A minibinder against a mycobacterial COQ10 START domain protein

The starting design was a helical minibinder of 72 residues, set against the coenzyme Q-binding protein COQ10 START domain-containing protein from Mycobacteriales. All structures and binding effects described here were computed, and none was measured.

Target sequence: MAINESLEFDIDAPLTLVLDTLADVDALPDWSSAHSNVKVVERDANGRPSVVDASVGLLMFSDNLTFDYVFTDVSCKWDTRNEGTAVRSQGGIYELSPKGDDATHVKVTMYLDPKVKAPGFVVKKGIKLAMDIIKNGLTKEVMKRKAAA

Starting binder sequence: QLSFFIELVMFIIAKIIDQGDEEAMEELIRELEDYLREYANDPNSDPELIAEVREALRIAKRERDLAFGRNQ

The binder's first helix lay along a largely hydrophobic surface. Its Phe5, Leu8, Phe11 and Ile12 met a target helix spanning Phe121 to Ile133 and the loop leading into it, while its Phe4, Glu7, Met10 and Phe11 reached target Leu58 to Phe61, Ala86 and Val116. The binder's second helix covered target Phe121 and Lys125, with Glu27 and Glu31 forming salt bridges to the lysine. Binder Asp46, in a loop, paired with target Lys117. Each variant was made from, and compared with, the current lead, initially this design.

1. Incorporating E7R left predicted affinity about the same. In the binder's first helix, Glu7 had rested against target Met60 and Phe61 and hydrogen-bonded to the Phe61 backbone. Arginine kept only the side-on contact with Phe61, and binder Phe4 lost target Ala86. That a charge reversal was tolerated suggested the hydrogen bond contributed little. The mutation was not kept.

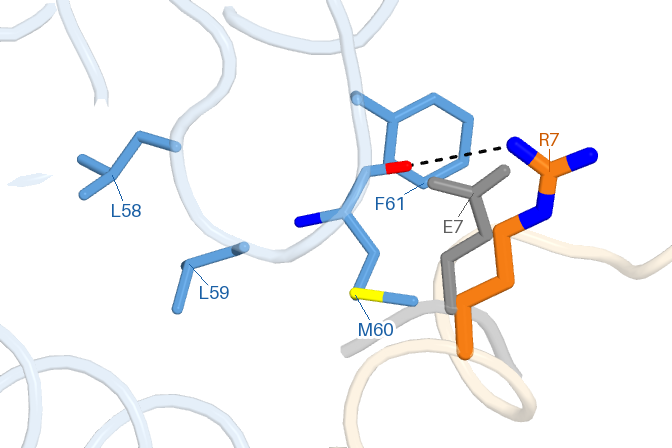
E7R beside target Leu58 to Phe61, with the old side chain in gray, the new one in orange and target residues in blue. The close-ups each come from a single predicted structure, whose polar contacts are dashed; the discussion ignores those that don't recur across predictions.

2. For L28V, the takeaway was weaker predicted binding. Binder Leu28, in the second helix, lay against target Lys125, and valine did too, so the contacts did not explain the loss. Valine is shorter and less comfortable in a helix, and either property could have mattered. Leucine stayed.

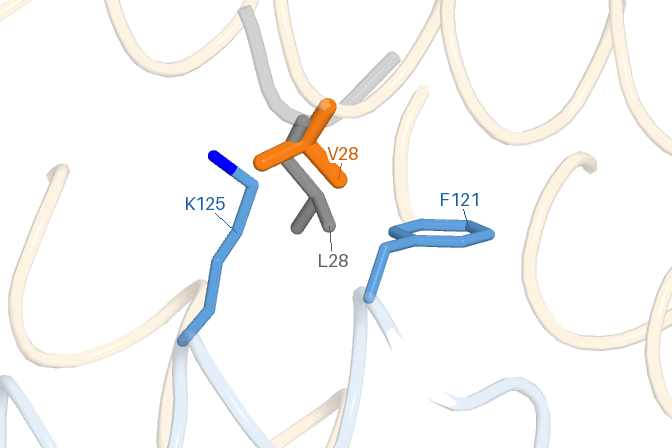
L28V with target Phe121 and Lys125.

3. When F5Y was applied, predicted binding became far worse. Binder Phe5 had sat against target Ala118, Pro119 and Val122, where the loop enters the helix. With tyrosine, the binder could not be placed reliably on the target. The only addition was a hydroxyl, so this nonpolar spot probably lacked either room or a hydrogen-bonding partner for it. The variant was dropped.

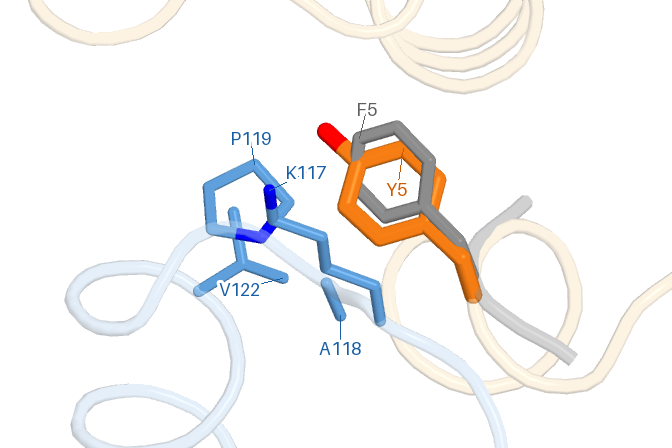
F5Y near target Lys117, Ala118, Pro119 and Val122.

4. Introducing L28M made little difference to predicted affinity. Methionine lay against target Lys125 as leucine had, and binder Val53 picked up a contact with target Pro119. Taken with the valine result, this suggested that position 28 preferred a longer, helix-friendly side chain alongside the lysine's hydrocarbon stem. The starting design remained the current lead.

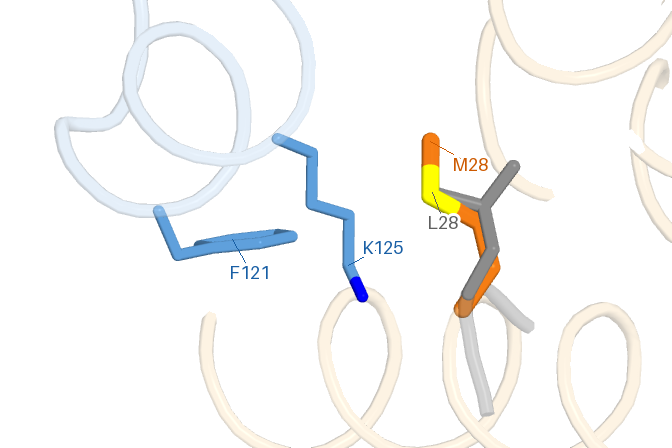
L28M with target Phe121 and Lys125.

5. For E7Q, F11W and L49F together, modelled binding held steady. Binder Trp11 kept phenylalanine's contacts with target Leu58, Leu129 and Ile133 and added Leu59, Gly126 and Ala130. In the third helix, Phe49 settled against target Lys117 and Pro119, which leucine had only grazed. Meanwhile Gln7 lost the backbone hydrogen bond and merely brushed the target, and binder Asp46 no longer lay against Lys117. Gains and losses may have cancelled, and the set was not adopted.

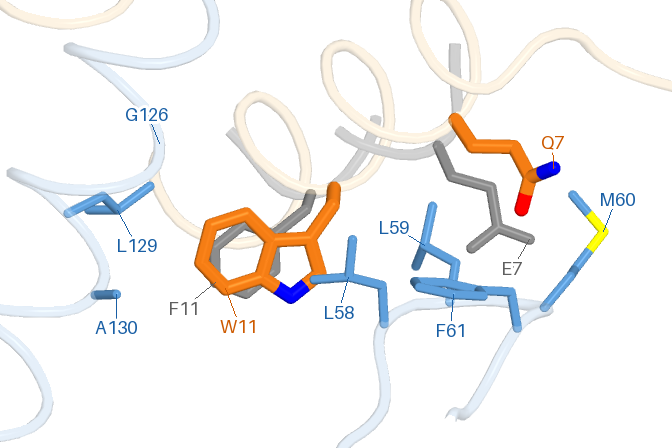
F11W and E7Q with target Leu58 to Phe61, Gly126, Leu129 and Ala130.

6. With I12K in place, predicted binding fell sharply. Binder Ile12 had nestled against target Lys125, Gly126 and Leu129, and the lysine variant gave no trustworthy arrangement of the complex. Glycine leaves a shallow hollow on a helix that suits a nonpolar side chain. Putting a positive charge there, next to the target's own lysine, was probably costly. Isoleucine was retained.

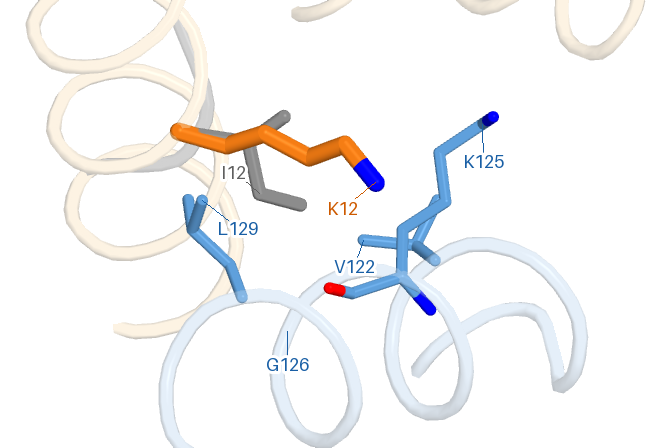
I12K, overlaid on the earlier design's pose, with target Val122, Lys125, Gly126 and Leu129.

7. Incorporating L32F raised predicted affinity. Leu32, in the binder's second helix, had touched only target Phe121, whereas phenylalanine reached both Phe121 and Val122. The larger ring plausibly covered more of the hydrophobic start of the target helix and gave Phe121 an aromatic partner. This variant became the current lead.

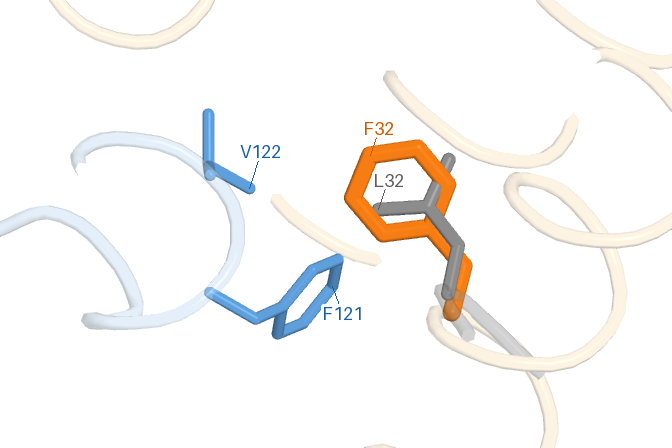
L32F with target Phe121 and Val122.

8. The verdict on F11W alone was improved predicted binding. Binder Phe11 had contacted target Leu58, Leu129 and Ile133, and tryptophan again extended this to Leu59, Gly126 and Ala130. The indole seemed to fill the space between the Leu58 segment and the target helix more completely. The salt bridge from binder Glu27 to target Lys125 also reappeared. In variant 5, the accompanying mutations or the absence of Phe32 may have hidden the benefit. F11W was carried forward with L32F.

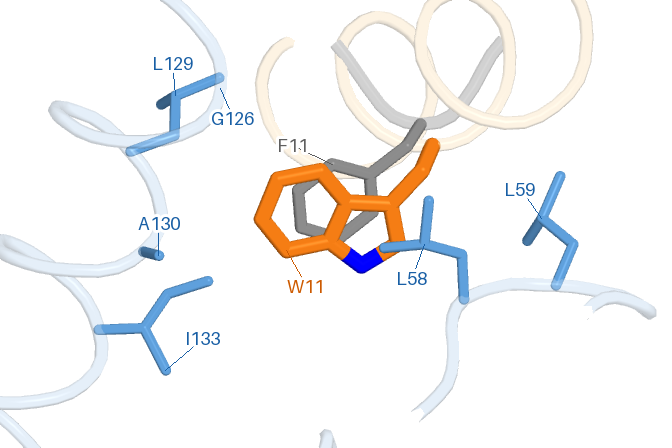
F11W among target Leu58, Leu59, Gly126, Leu129, Ala130 and Ile133.

9. When F4M was applied, predicted binding was essentially unchanged. In the current lead, binder Phe4 touched target Leu58, Phe61, Ala86 and Val116, and methionine kept all but Leu58. Binder Glu7 lost its backbone hydrogen bonds and its contact with Phe61, while binder Leu8 gained target Leu59 and Val53 gained Pro119. A flexible hydrophobic chain apparently served about as well as a ring here. Phe4 stayed.

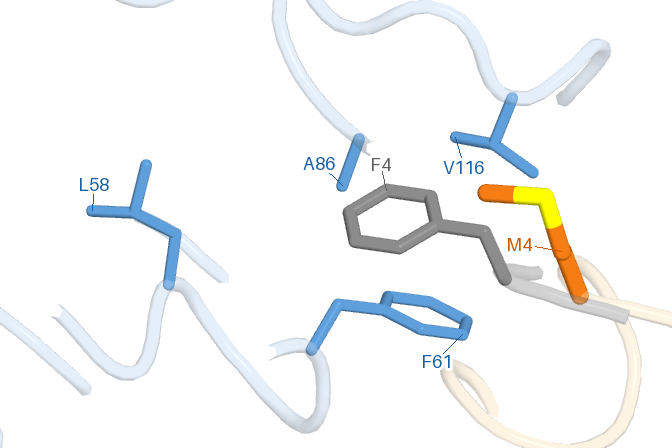
F4M with target Leu58, Phe61, Ala86 and Val116.

10. Making E31D did not appreciably alter predicted affinity. Binder Glu31 lay against target Phe121 and formed a salt bridge with Lys125, and aspartate did both despite being one methylene shorter. The flexible lysine could presumably reach either carboxylate. The current lead was unchanged.

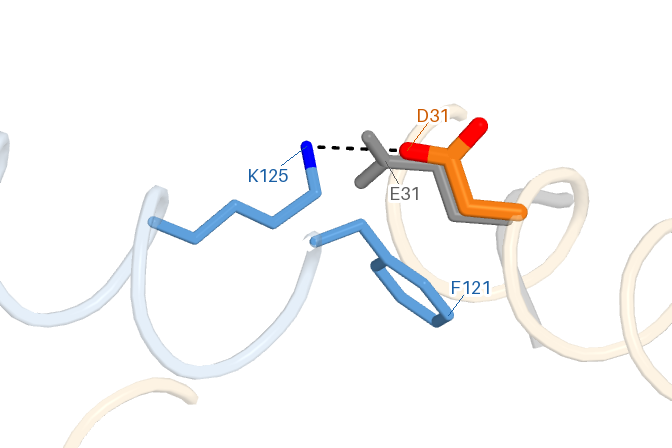
E31D with target Phe121 and Lys125.

11. For F5K, the takeaway was a large loss of predicted binding. Lysine made no consistent contact with the target where binder Phe5 had covered Ala118, Pro119 and Val122. The binder shifted, and its Phe4 came away from target Leu58, Phe61 and Ala86. With both tyrosine and lysine faring badly, Phe5 looked like an anchor that needed to be wholly nonpolar. It was retained.

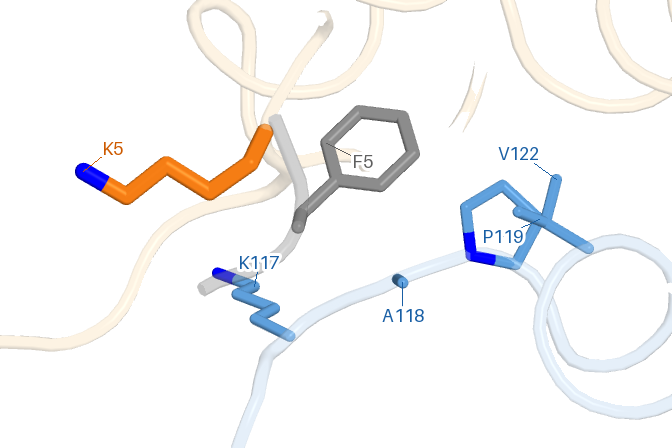
F5K near target Lys117, Ala118, Pro119 and Val122.

12. When I12E, E31M and L49Q were combined, modelled binding was far weaker, and no dependable pose emerged. The mutations put a charge where binder Ile12 had met target Val122, Lys125, Gly126 and Leu129, removed an acidic partner of Lys125, and made the marginal position 49 polar. After I12K, the charge at position 12 was the natural suspect, but this variant could not separate the three. None was kept.

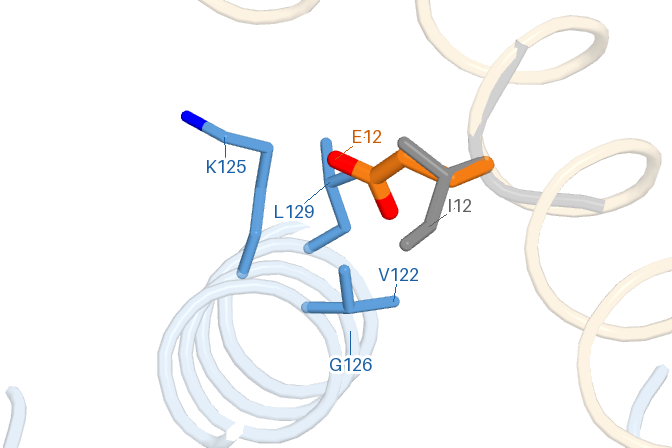
I12E, overlaid on the earlier design's pose, with target Val122, Lys125, Gly126 and Leu129.

13. Incorporating L49F by itself left predicted affinity much as it was. Binder Leu49 had only skimmed target Lys117, Ala118 and Pro119, and phenylalanine made real contact with all three. Covering more of this loop was evidently not enough, perhaps because it lay at the rim of the interface. The mutation was not taken up here.

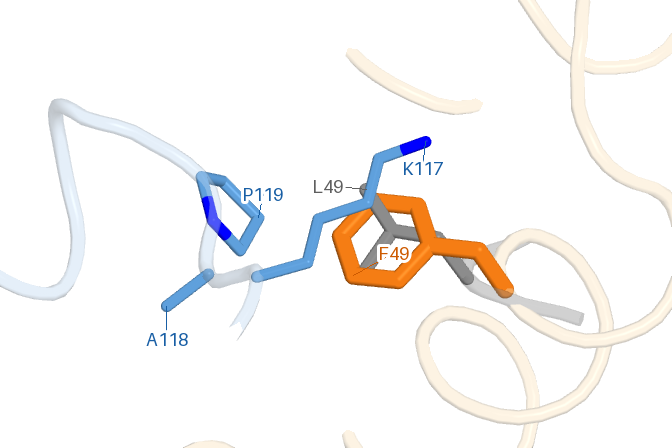
L49F with target Lys117, Ala118 and Pro119.

14. As for Q19N, predicted binding held steady. Gln19, late in the binder's first helix, had just brushed target Leu129, and the shorter asparagine made no lasting contact. Binder Phe4 gained a contact with target Pro114. Position 19 appeared to lie beyond the useful part of the interface, and glutamine stayed.

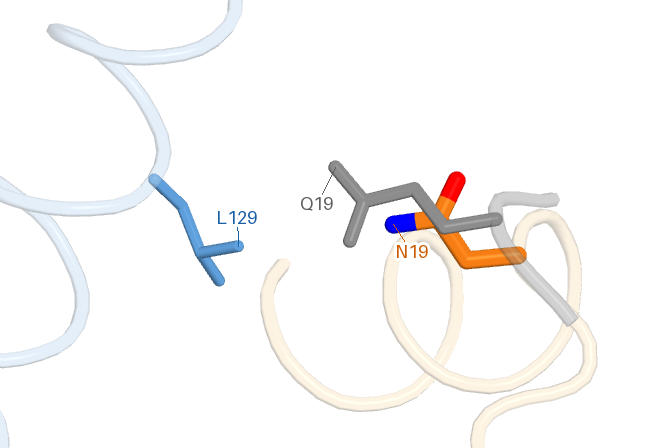
Q19N with target Leu129.

15. When K15Q, I16Y and L49F were applied together, predicted binding strengthened. Binder Gln15 kept lysine's contact with target Leu129 but not Ile133. Tyr16 reached Leu129, whereas isoleucine had made no consistent contact, and Phe49 again covered target Lys117 to Pro119. Binder Val9 gained target Val122, while Leu8 lost Leu58 and Asp46 lost its salt bridge to Lys117. Since L49F alone had been neutral, the gain may have come from enclosing Leu129 with uncharged side chains, or from the combination. All three entered the new current lead.

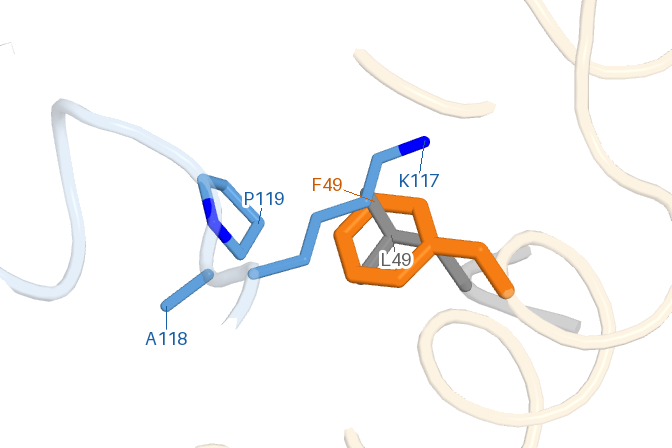
L49F with target Lys117, Ala118 and Pro119.

16. Incorporating F4M, I12L and F32L greatly reduced predicted affinity. Binder Met4 kept phenylalanine's partners, but Leu12 held only target Lys125, giving up Val122, Gly126 and Leu129, and Leu32 lost Val122. Binder Trp11 also slipped off target Ala130 and Ile133, and Glu7 lost its hydrogen bond. F4M had been tolerated earlier, so the likelier causes were undoing L32F and changing the shape at position 12. The set was discarded.

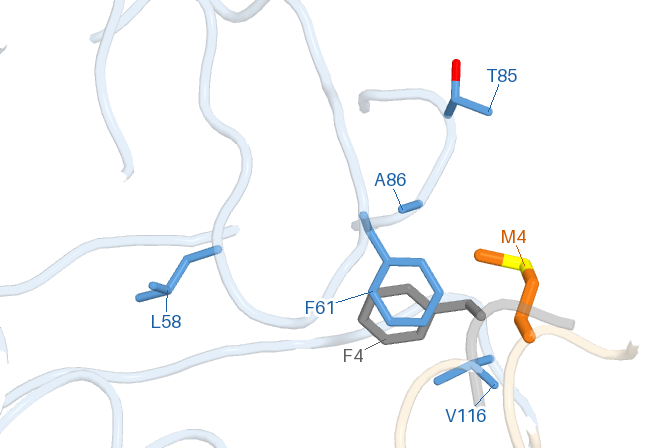
F4M with target Leu58, Phe61, Thr85, Ala86 and Val116.

17. For E7Y, F32Y and F49L, the result was much poorer predicted binding. Binder Tyr7 lay across target Leu59, Met60 and Phe61 without the backbone hydrogen bond. Tyr32 still met Phe121 and Val122, while Leu49 only grazed Ala118 and Pro119. Binder Asp46 regained its salt bridge, and Val9 lost target Val122. These changes did not clearly account for so large a drop, although a hydroxyl at position 32 may have been poorly accommodated. The current lead stood.

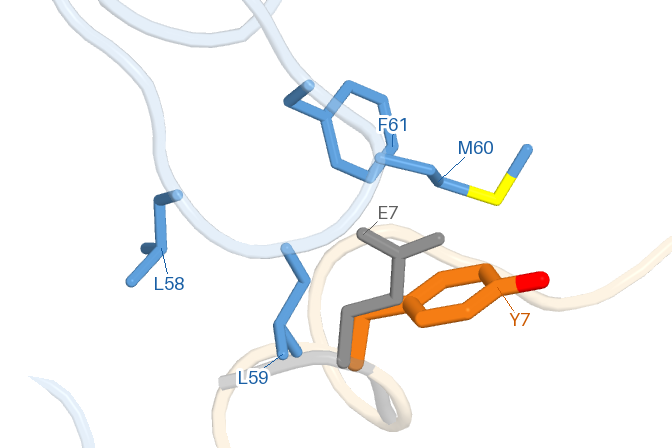
E7Y with target Leu58 to Phe61.

18. With L8S, M10Q and D46P in place, predicted binding weakened severely. Binder Leu8 had sat against target Val122 and Val123, and serine left both, touching Leu59 instead. Gln10 lost methionine's faint contact with Leu59, and Pro46 only brushed Lys117. Binder Glu7 lost its hydrogen bond, and Trp11 lost target Ala130. Removing a central hydrophobic side chain at position 8 was the most plausible cause, though it was never tested alone. None was carried forward.

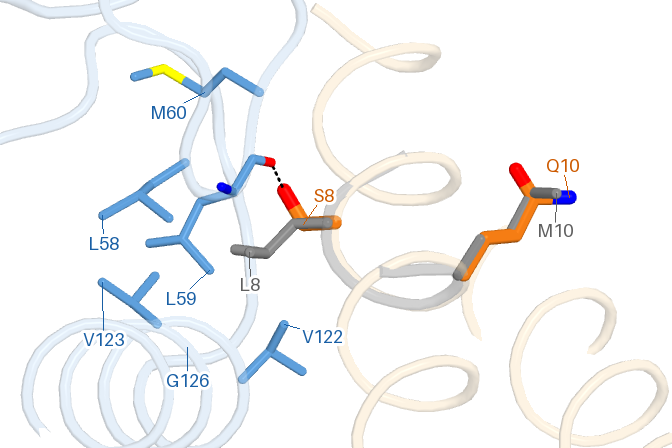
L8S and M10Q with target Leu58 to Met60, Val122, Val123 and Gly126.

19. Incorporating E27M had little effect on predicted affinity. Binder Glu27 had formed a salt bridge with target Lys125, which methionine only skimmed. Binder Leu8 regained target Leu58, and Glu7 lost its hydrogen bond to Phe61. The salt bridge seemed dispensable, perhaps because binder Glu31 still paired with the same lysine. Glutamate was kept.

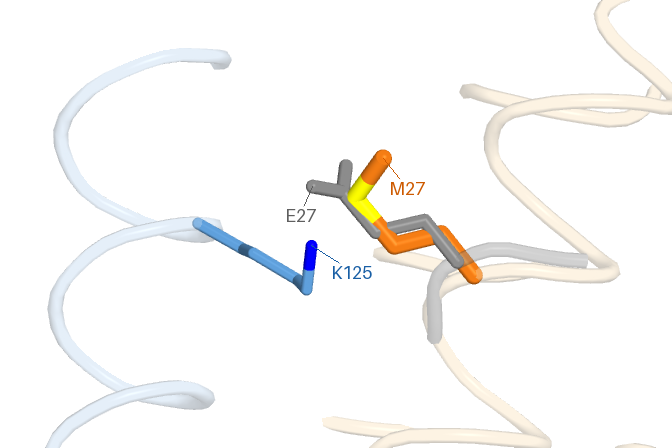
E27M with target Lys125.

The best design overall was variant 15, carrying F11W, K15Q, I16Y, L32F and L49F. It was predicted to bind far better than the starting design, and its interface was modelled with confidence.

Final binder sequence: QLSFFIELVMWIIAQYIDQGDEEAMEELIREFEDYLREYANDPNSDPEFIAEVREALRIAKRERDLAFGRNQ

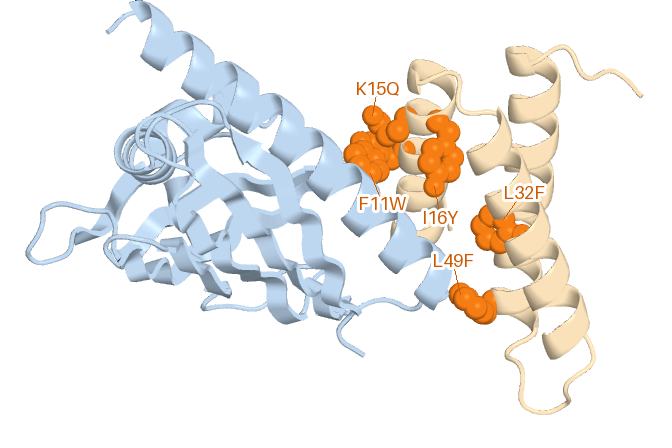
The final complex, with the target in pale blue, the binder in pale orange and side chains that differ from the start as orange spheres.

For this target, the predictions favored close hydrophobic coverage of the helix from Phe121 to Ile133 and the segments beside it. On the binder, that meant phenylalanine at position 5 against target Ala118, Pro119 and Val122, and isoleucine at 12 over Gly126. Tryptophan at 11, bridging target Leu58 and Leu59 to the helix, and phenylalanine at 32, against Phe121 and Val122, each improved predicted binding on its own. Leucine at 8, against the two target valines, was probably important too. Gln15 and Tyr16 around target Leu129, with Phe49 on the loop, were favored only as a group.

The margins were more forgiving in the models. Binder position 4 accepted methionine, 7 arginine and 19 asparagine. Beside target Lys125, position 28 took leucine or methionine, 31 took either acid, and the acid at 27 was optional. The predictions argued against tyrosine or lysine at 5, lysine at 12 and valine at 28. Less certainly, because they came with other mutations, they also disfavored glutamate or leucine at 12, serine at 8 and tyrosine at 32.